Biochemist: The target is a BrnT family toxin from the Rhizobium/Agrobacterium group: MKITFDETKRAKTLRERQLDMAHLTIDFFEHATVFEARDDRFMAIGEFDGLAVTVIFKFLGTEAISVISFRRASRKERTWI

The starting nanobody, numbered sequentially along its chain, is: QVQLVESGGGLVQAGGSLRLACIASGRTVVLKTMAWFRQAPGKEREFVAAIRLISGTTYYGESVKGRFTISRDNAKNTVYLQMNRLKPEDTAVYFCAATYNSGGDVSDPDDYSFWGQGTQVTVSS

Co-folded model of the target and the binder:
């Protein structure tokens, strides 16, 4: 299983939020609480480097995960960790 | 809570194939692992196969490796068991199992919180 992302989106997220999509691992997703969302997207809420975070993603077949959004979890979202 | 419904069982000749499906319904939180176990009359429940739903990592019992394939469709909350080159000793009730836990021993039935009703697979010679 590989993790992919848009490189422009990665650079913006790192600049503005100090979160790097390239550091996400399969282990993060395995331990996160995962919800279904619209358009075959999913939302993972979990811990990353000691931070509560939320990742929006989709599956690309059976081979990869595409990260769409990576941000700090809201107060409501943190209750799932 | 979570309900698991199996389908696809039936009678098949040795050397044949069947495809089982297990559909999960209930809570919107995604399950972490789903598995197939089987039990023949007078025997203990036997681990068949498991899949980690996020990573897609698969595990197989020794007696089915190379013949059975487990797969998932997360959009449909469904797990499949493709059973090829079936033998009479594959005759059993096949149970779907699931858990929210992301650790543990996938081959241990005690690690699974949810179970289906089972579907009969009969392989004739």
């Amino acid at each position: 299983m590989k993790i992919t992302f848009d490189e422009t989106k990665r650079a913006k997220t790192l600049r503005e939020r100090q979160l790097d999509m390239a550091h996400l691992t399969i282990d993060f997703f395995e331990h996160a609480t995962v919800f279904e969302a619209r358009d075959d997207r999913f939302m993972a809420i979990g811990e990353f480097d000691g931070l509560a975070v939320t990742v929006i993603f989709k599956f690309l077949g059976t081979e990869a995960i595409s990260v769409i959004s990576f941000r700090r979890a809201s107060r409501k979202e943190r209750t799932w960790i | 809570q979570v309900q698991l419904v199996e389908s696809g069982g039936g009678l098949v000749q040795a050397g044949g194939s069947l495809r089982l499906a297990c559909i999960a319904s209930g809570r919107t939180v995604v399950l972490k692992t789903m598995a197939w176990f089987r039990q023949a009359p007078g025997k203990e429940r036997e681990f068949v196969a498991a899949i980690r739903l996020i990573s897609g990592t698969t595990y197989y019992g020794e007696s089915v490796k190379g013949r059975f394939t487990i797969s998932r469709d997360n959009a449909k909350n469904t797990v499949y068991l493709q059973m090829n080159r079936l033998k009479p000793e594959d005759t059993a009730v096949y149970f779907c199992a699931a858990t929210y836990n992301s650790g543990g021993d996938v081959s241990d039935p005690d690690d699974y919180s949810f179970w289906g009703q089972g579907t009969q697979v009969t392989v004739s010679s």

Structural biologist: All structures and binding effects here are computed predictions, not measurements.

Biochemist: What does I54W do in the binder's CDR2?

Structural biologist: It is predicted to bind far more weakly. I54 rests against target F29, while the tryptophan version yields no reliable bound structure. The large ring may fit poorly here. The starting design stays the incumbent.

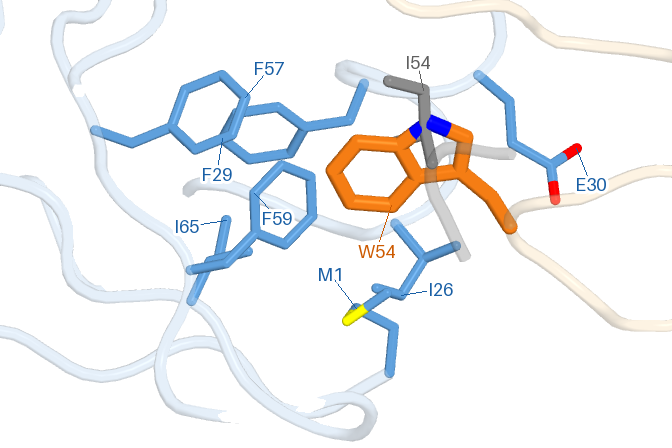
I54W is shown with target residues including F29, F57 and F59, with the old side chain gray, the new one orange and the target blue. Each close-up shows one of several predicted models, with close polar atoms joined by dashes; some don't hold up in repeat predictions, and the text doesn't count them.

Biochemist: And S102P/G103D, in CDR3?

Structural biologist: The pair is predicted to bind more tightly and becomes the incumbent. S102 only grazes target E30 and H31, and G103 makes no lasting contact. Now P102 leans on H31 and D103 hydrogen-bonds to it, although binder S55 loses its backbone hydrogen bond to E30. Engaging the histidine probably helps, but the swaps' contributions can't be separated.

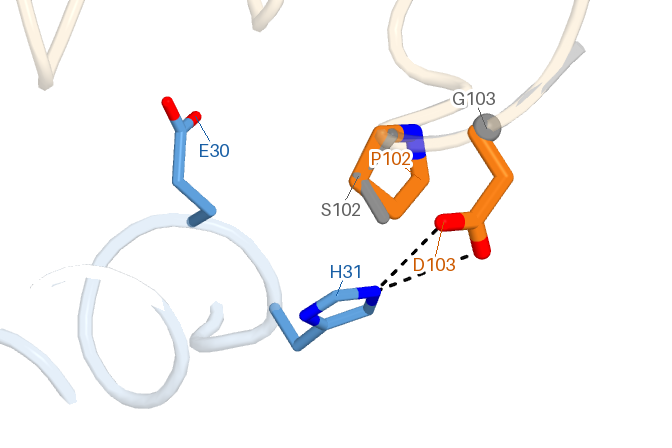
S102P/G103D is shown with target E30 and H31.

Biochemist: What about Y100D, in the same loop?

Structural biologist: Predicted binding is much weaker, so it is dropped. Neither residue holds the target, suggesting an indirect effect. Binder R27 loses its salt bridge to target E36, and binder V29 leaves target T33, despite backbone hydrogen bonds gained by binder T28 and S55.

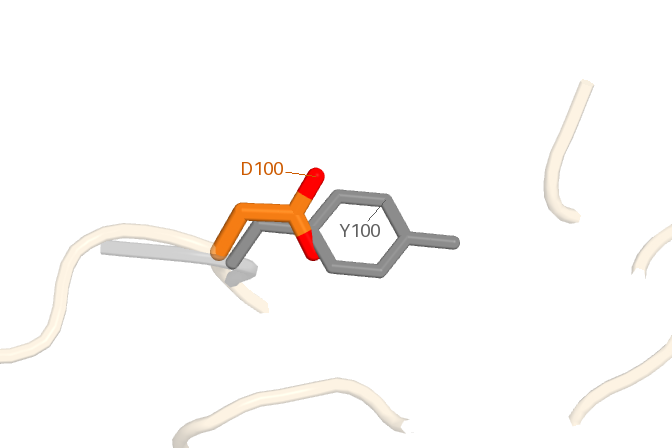
Y100D is shown with no target residue close enough to draw.

Biochemist: How does T28Y fare in CDR1?

Structural biologist: Predicted binding is about the same, and the incumbent stays. T28 skims target V34, F35 and E36. Y28 makes a backbone-to-backbone hydrogen bond with E36, which needs no aromatic ring, while binder R27 loses its salt bridge there. The changes may cancel.

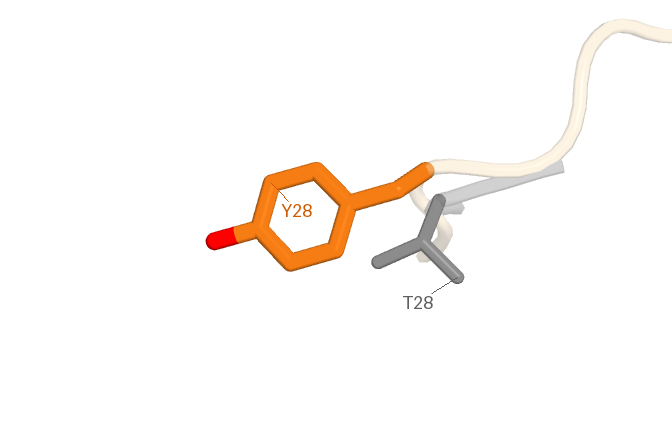
T28Y is shown without any nearby target residue.

Biochemist: And D111S, in CDR3?

Structural biologist: This is predicted to bind more tightly and is kept. Neither side chain steadily touches the target, so contacts don't explain it. Removing a negative charge might suit a target surface bearing E30 and E36.

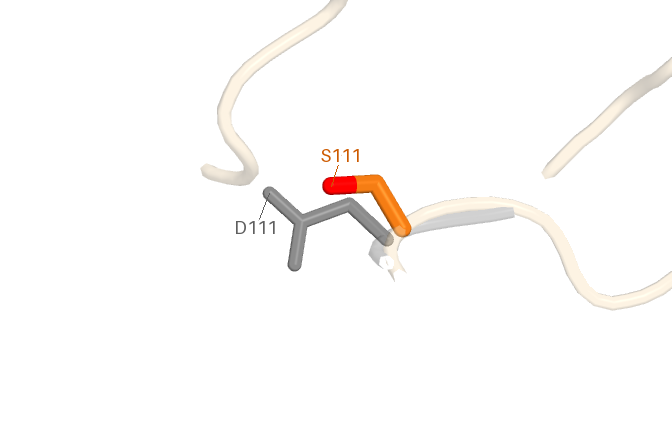
D111S is shown with no target residue in drawing range.

Biochemist: What comes of L31P in CDR1?

Structural biologist: Tighter binding is predicted, making it the new incumbent. Position 31 has no stable target contact either way, but binder S55 regains its backbone bond to target E30, and framework N74 settles against target F42. Proline restricts the backbone and may steady a useful loop shape.

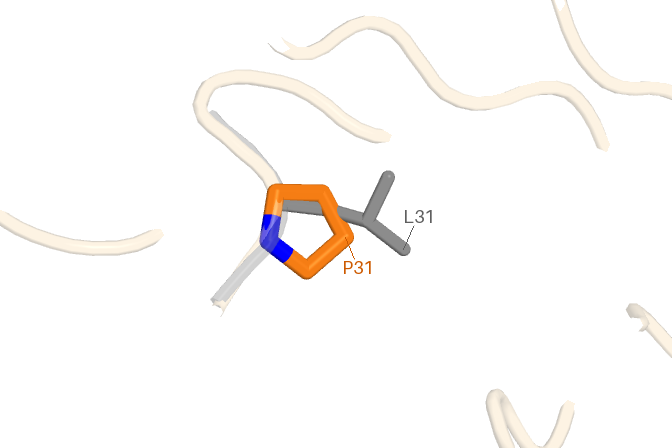
L31P is shown with no target residue near enough to include.

Biochemist: What about V30L/L53F/P102F, across the three loops?

Structural biologist: The combination is predicted to bind more weakly and is set aside. L30 keeps valine's contacts with target V34 and F42 and adds E36. F53 gives up leucine's faint touch on target F59, while F102 reaches target E30 as well as H31. The S55 and N74 contacts just gained disappear. No single swap can be blamed.

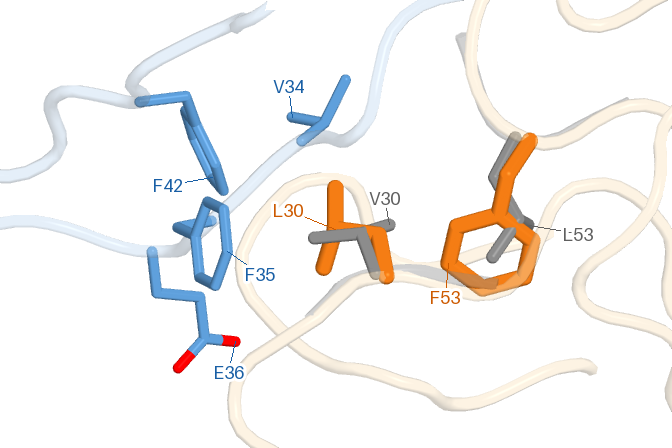
V30L/L53F is shown with target V34, F35, E36 and F42.

Biochemist: And V29I/I54V/D103T?

Structural biologist: Predicted binding barely changes, so the incumbent stands. I29, like valine, sits against target T33, F35 and W80. The shorter V54 keeps target F29 but loses V34, and T103 loses aspartate's by now marginal contact with target H31. Together, these branched side chains seem tolerated.

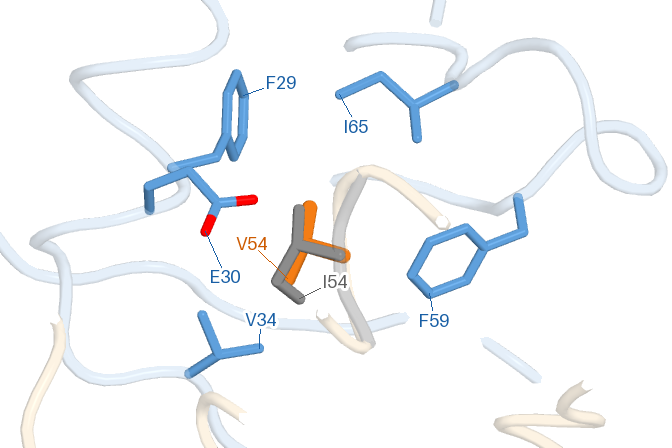
I54V is shown with target residues including F29 and V34.

Biochemist: What happens with I54G/P102S/D103Y?

Structural biologist: It is predicted to bind far more weakly and is discarded. No dependable complex emerges, so new contacts can't be read. Glycine removes the side chain lying on target F29 and V34, and serine replaces the proline on target H31. Either loss, or the bulky Y103, could contribute.

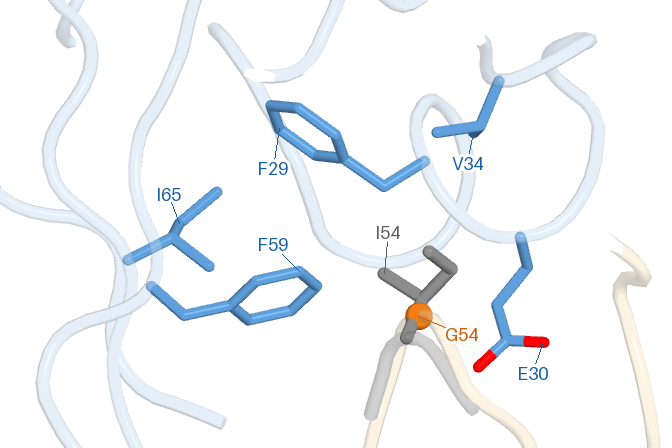
I54G is shown with target residues including F29 and V34.

Biochemist: And P102D alone?

Structural biologist: Much weaker binding is predicted, so proline stays. Where proline lies against target H31, aspartate only brushes it and E30. Binder K32 loses its hydrogen bond to the backbone of target F29 and its packing against E30, and a new salt bridge from binder R52 to E30 doesn't compensate. A carboxylate beside that glutamate is plausibly repelled.

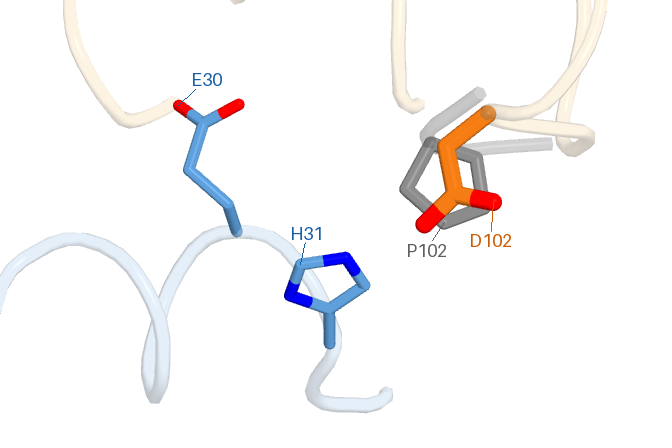
P102D is shown with target E30 and H31.

Biochemist: What does V30T do in CDR1?

Structural biologist: It is predicted to bind more weakly, and valine remains. Threonine keeps the backbone hydrogen bond and packing with target V34 but loses F42. Its shape resembles valine's, so the likely cost is a polar hydroxyl on a hydrophobic patch.

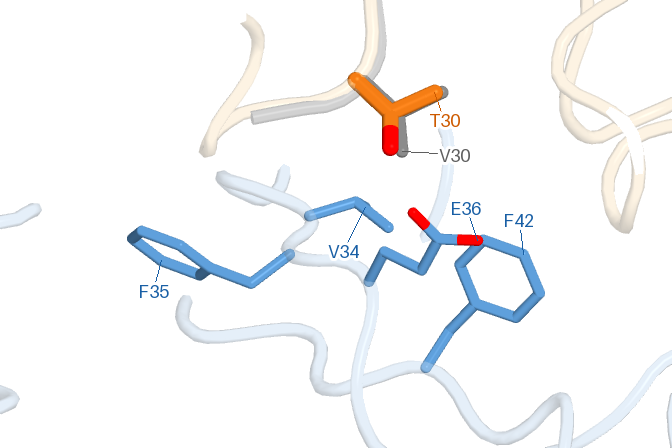
V30T is shown with target V34, F35, E36 and F42.

Biochemist: How about T28A/V30L/S55P?

Structural biologist: Predicted binding is essentially level, leaving the incumbent in place. A28 and L30 preserve the backbone bonds to target E36 and V34, though leucine's side chain shifts from V34 toward F35 and E36, retaining F42. P55 trades serine's hydrogen bonds to target E30 for packing against I26 and E30. Binder I54 exchanges target V34 for I26 and F57, while framework N77 loses its bond to E36. Gains and losses may balance.

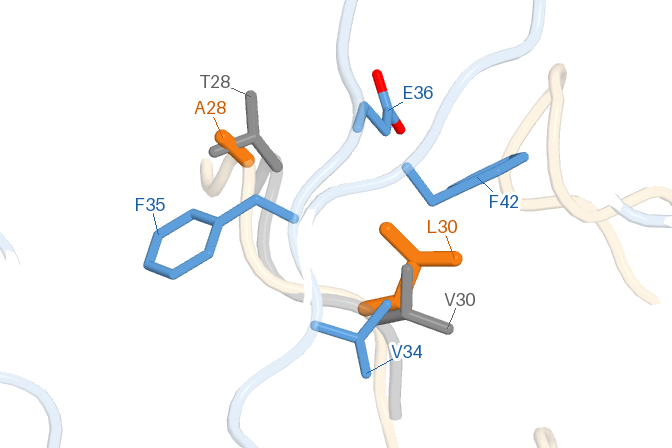
V30L/T28A is shown with target V34, F35, E36 and F42.

Biochemist: And L53R, in CDR2?

Structural biologist: No real change is predicted, and it isn't kept. Both residues merely graze target F59, and binder N74 slips off target F42. This position appears peripheral enough to accept a charge.

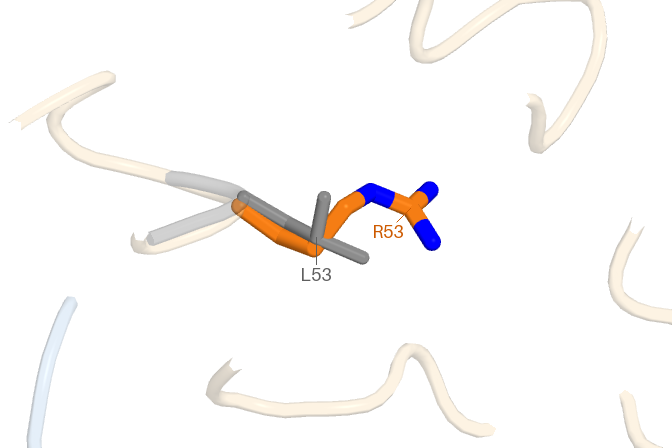
L53R is shown with no target residue close enough to draw.

Biochemist: What does I54W do on the current incumbent?

Structural biologist: Again it is predicted to bind far more weakly, and isoleucine stays. Tryptophan extends beyond target F29 and V34 to M1, E30, F57, F59 and I65. However, binder S55 loses its hydrogen bonds to E30, and binder V29 leaves target W80. The ring seems to gain its contacts by displacing the rest of the interface.

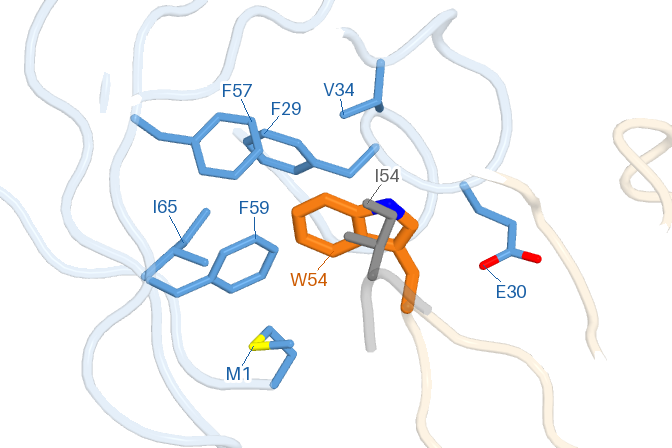
I54W is shown with target residues including F29, V34, F57 and F59.

Biochemist: And D108S, in CDR3?

Structural biologist: This step is predicted to bind more tightly and becomes the incumbent. Neither residue has a persistent target contact. As with D111S, charge or loop shape could matter, but the contacts offer no explanation.

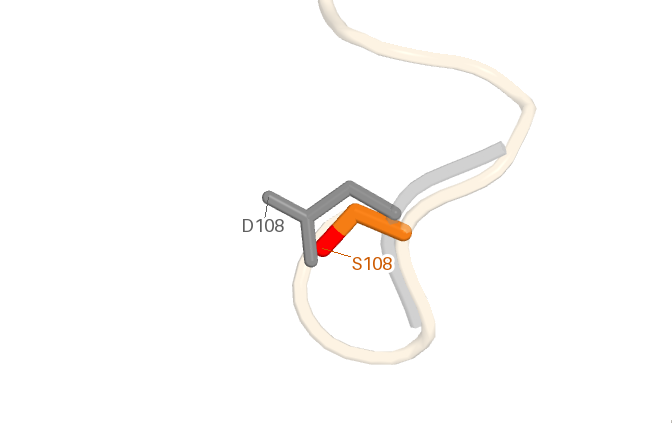
D108S is shown without any nearby target residue.

Biochemist: What about V29I/V30L/Y100D?

Structural biologist: Together they are predicted to bind more tightly, and all are carried forward. I29 retains target T33, F35 and W80. L30 keeps its backbone bond and packing with target V34 but leaves F42, and D100 stays off the target. Binder I54 gains target E30, framework A75 meets target D40, and binder D103 hydrogen-bonds to H31 again, while S55 loses its backbone bond to E30. Y100D alone was strongly unfavorable on an earlier incumbent, so context evidently matters, and no swap earns individual credit.

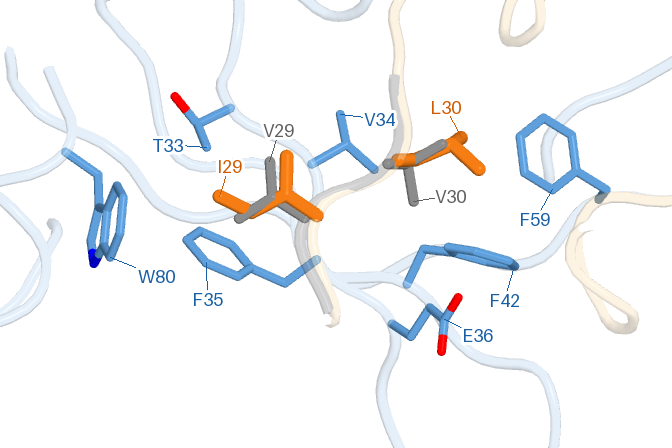
V29I/V30L is shown with target residues including T33, V34, F35 and W80.

Biochemist: And I29V/L30F/N101D?

Structural biologist: Weaker binding is predicted, so the incumbent holds. V29 keeps isoleucine's partners, F30 adds target F42, and position 101 stays out of contact. Although binder S55 regains its backbone bond, I54 loses its packing against target F29, E30 and V34. That loss may explain the result, but which swap causes it is unclear.

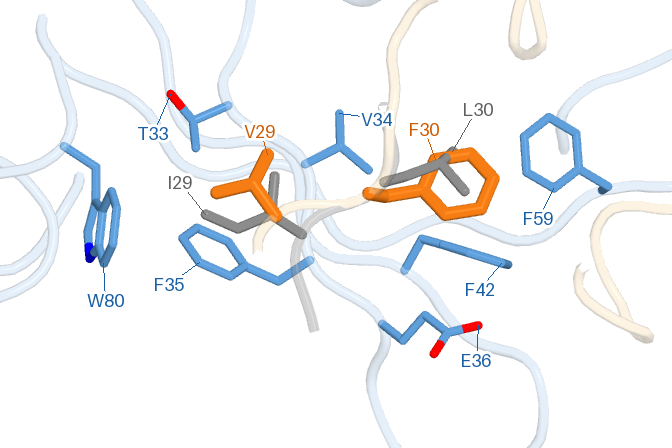
I29V/L30F is shown with target residues including V34, F35, F42 and W80.

Biochemist: Which design comes out best overall?

Structural biologist: It carries V29I/V30L/L31P/Y100D/S102P/G103D/D108S/D111S and is predicted to bind far more tightly than the start, with a confidently modelled interface: QVQLVESGGGLVQAGGSLRLACIASGRTILPKTMAWFRQAPGKEREFVAAIRLISGTTYYGESVKGRFTISRDNAKNTVYLQMNRLKPEDTAVYFCAATDNPDGDVSSPDSYSFWGQGTQVTVSS

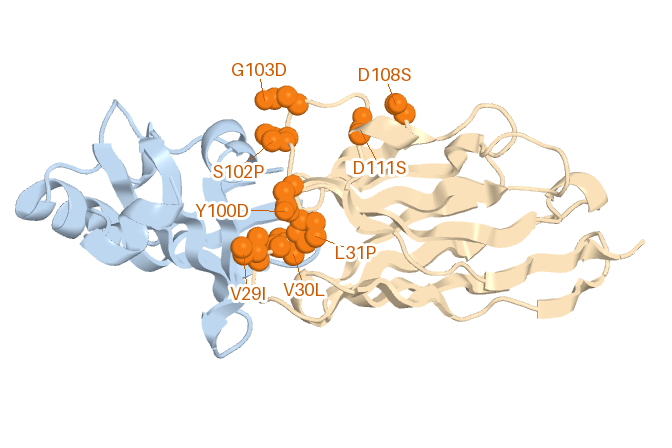
The final complex is shown with the target pale blue, the binder pale orange and side chains that differ from the start as orange spheres.

Biochemist: So what does this target want from a binder?

Structural biologist: The predictions favor a CDR1 that pairs with the target's strand, with the backbones of binder positions 28 and 30 bonding to E36 and V34. Side-chain identity matters little at 28. Valine or isoleucine at 29 covers target T33, F35 and W80, and valine or leucine at 30 covers V34.

At the target's helix, the favored arrangement has binder K32 bonding to the backbone of F29, E30 and A32, a medium-sized aliphatic residue at 54 against F29, and S55 bonding to E30. Binder P102 and D103 engage target H31, while framework N74, A75 and N77 add peripheral contacts. Away from the interface, proline at 31 and serines at 108 and 111 are favored.

The swaps to avoid, on these predictions, are tryptophan at 54, threonine at 30 and aspartate at 102. Glycine at 54 and phenylalanine at 30 are suspect, though seen only in combinations, and aspartate at 100 depends on context. Extra contacts at one position are no guarantee of tighter predicted binding when their neighbors lose hold.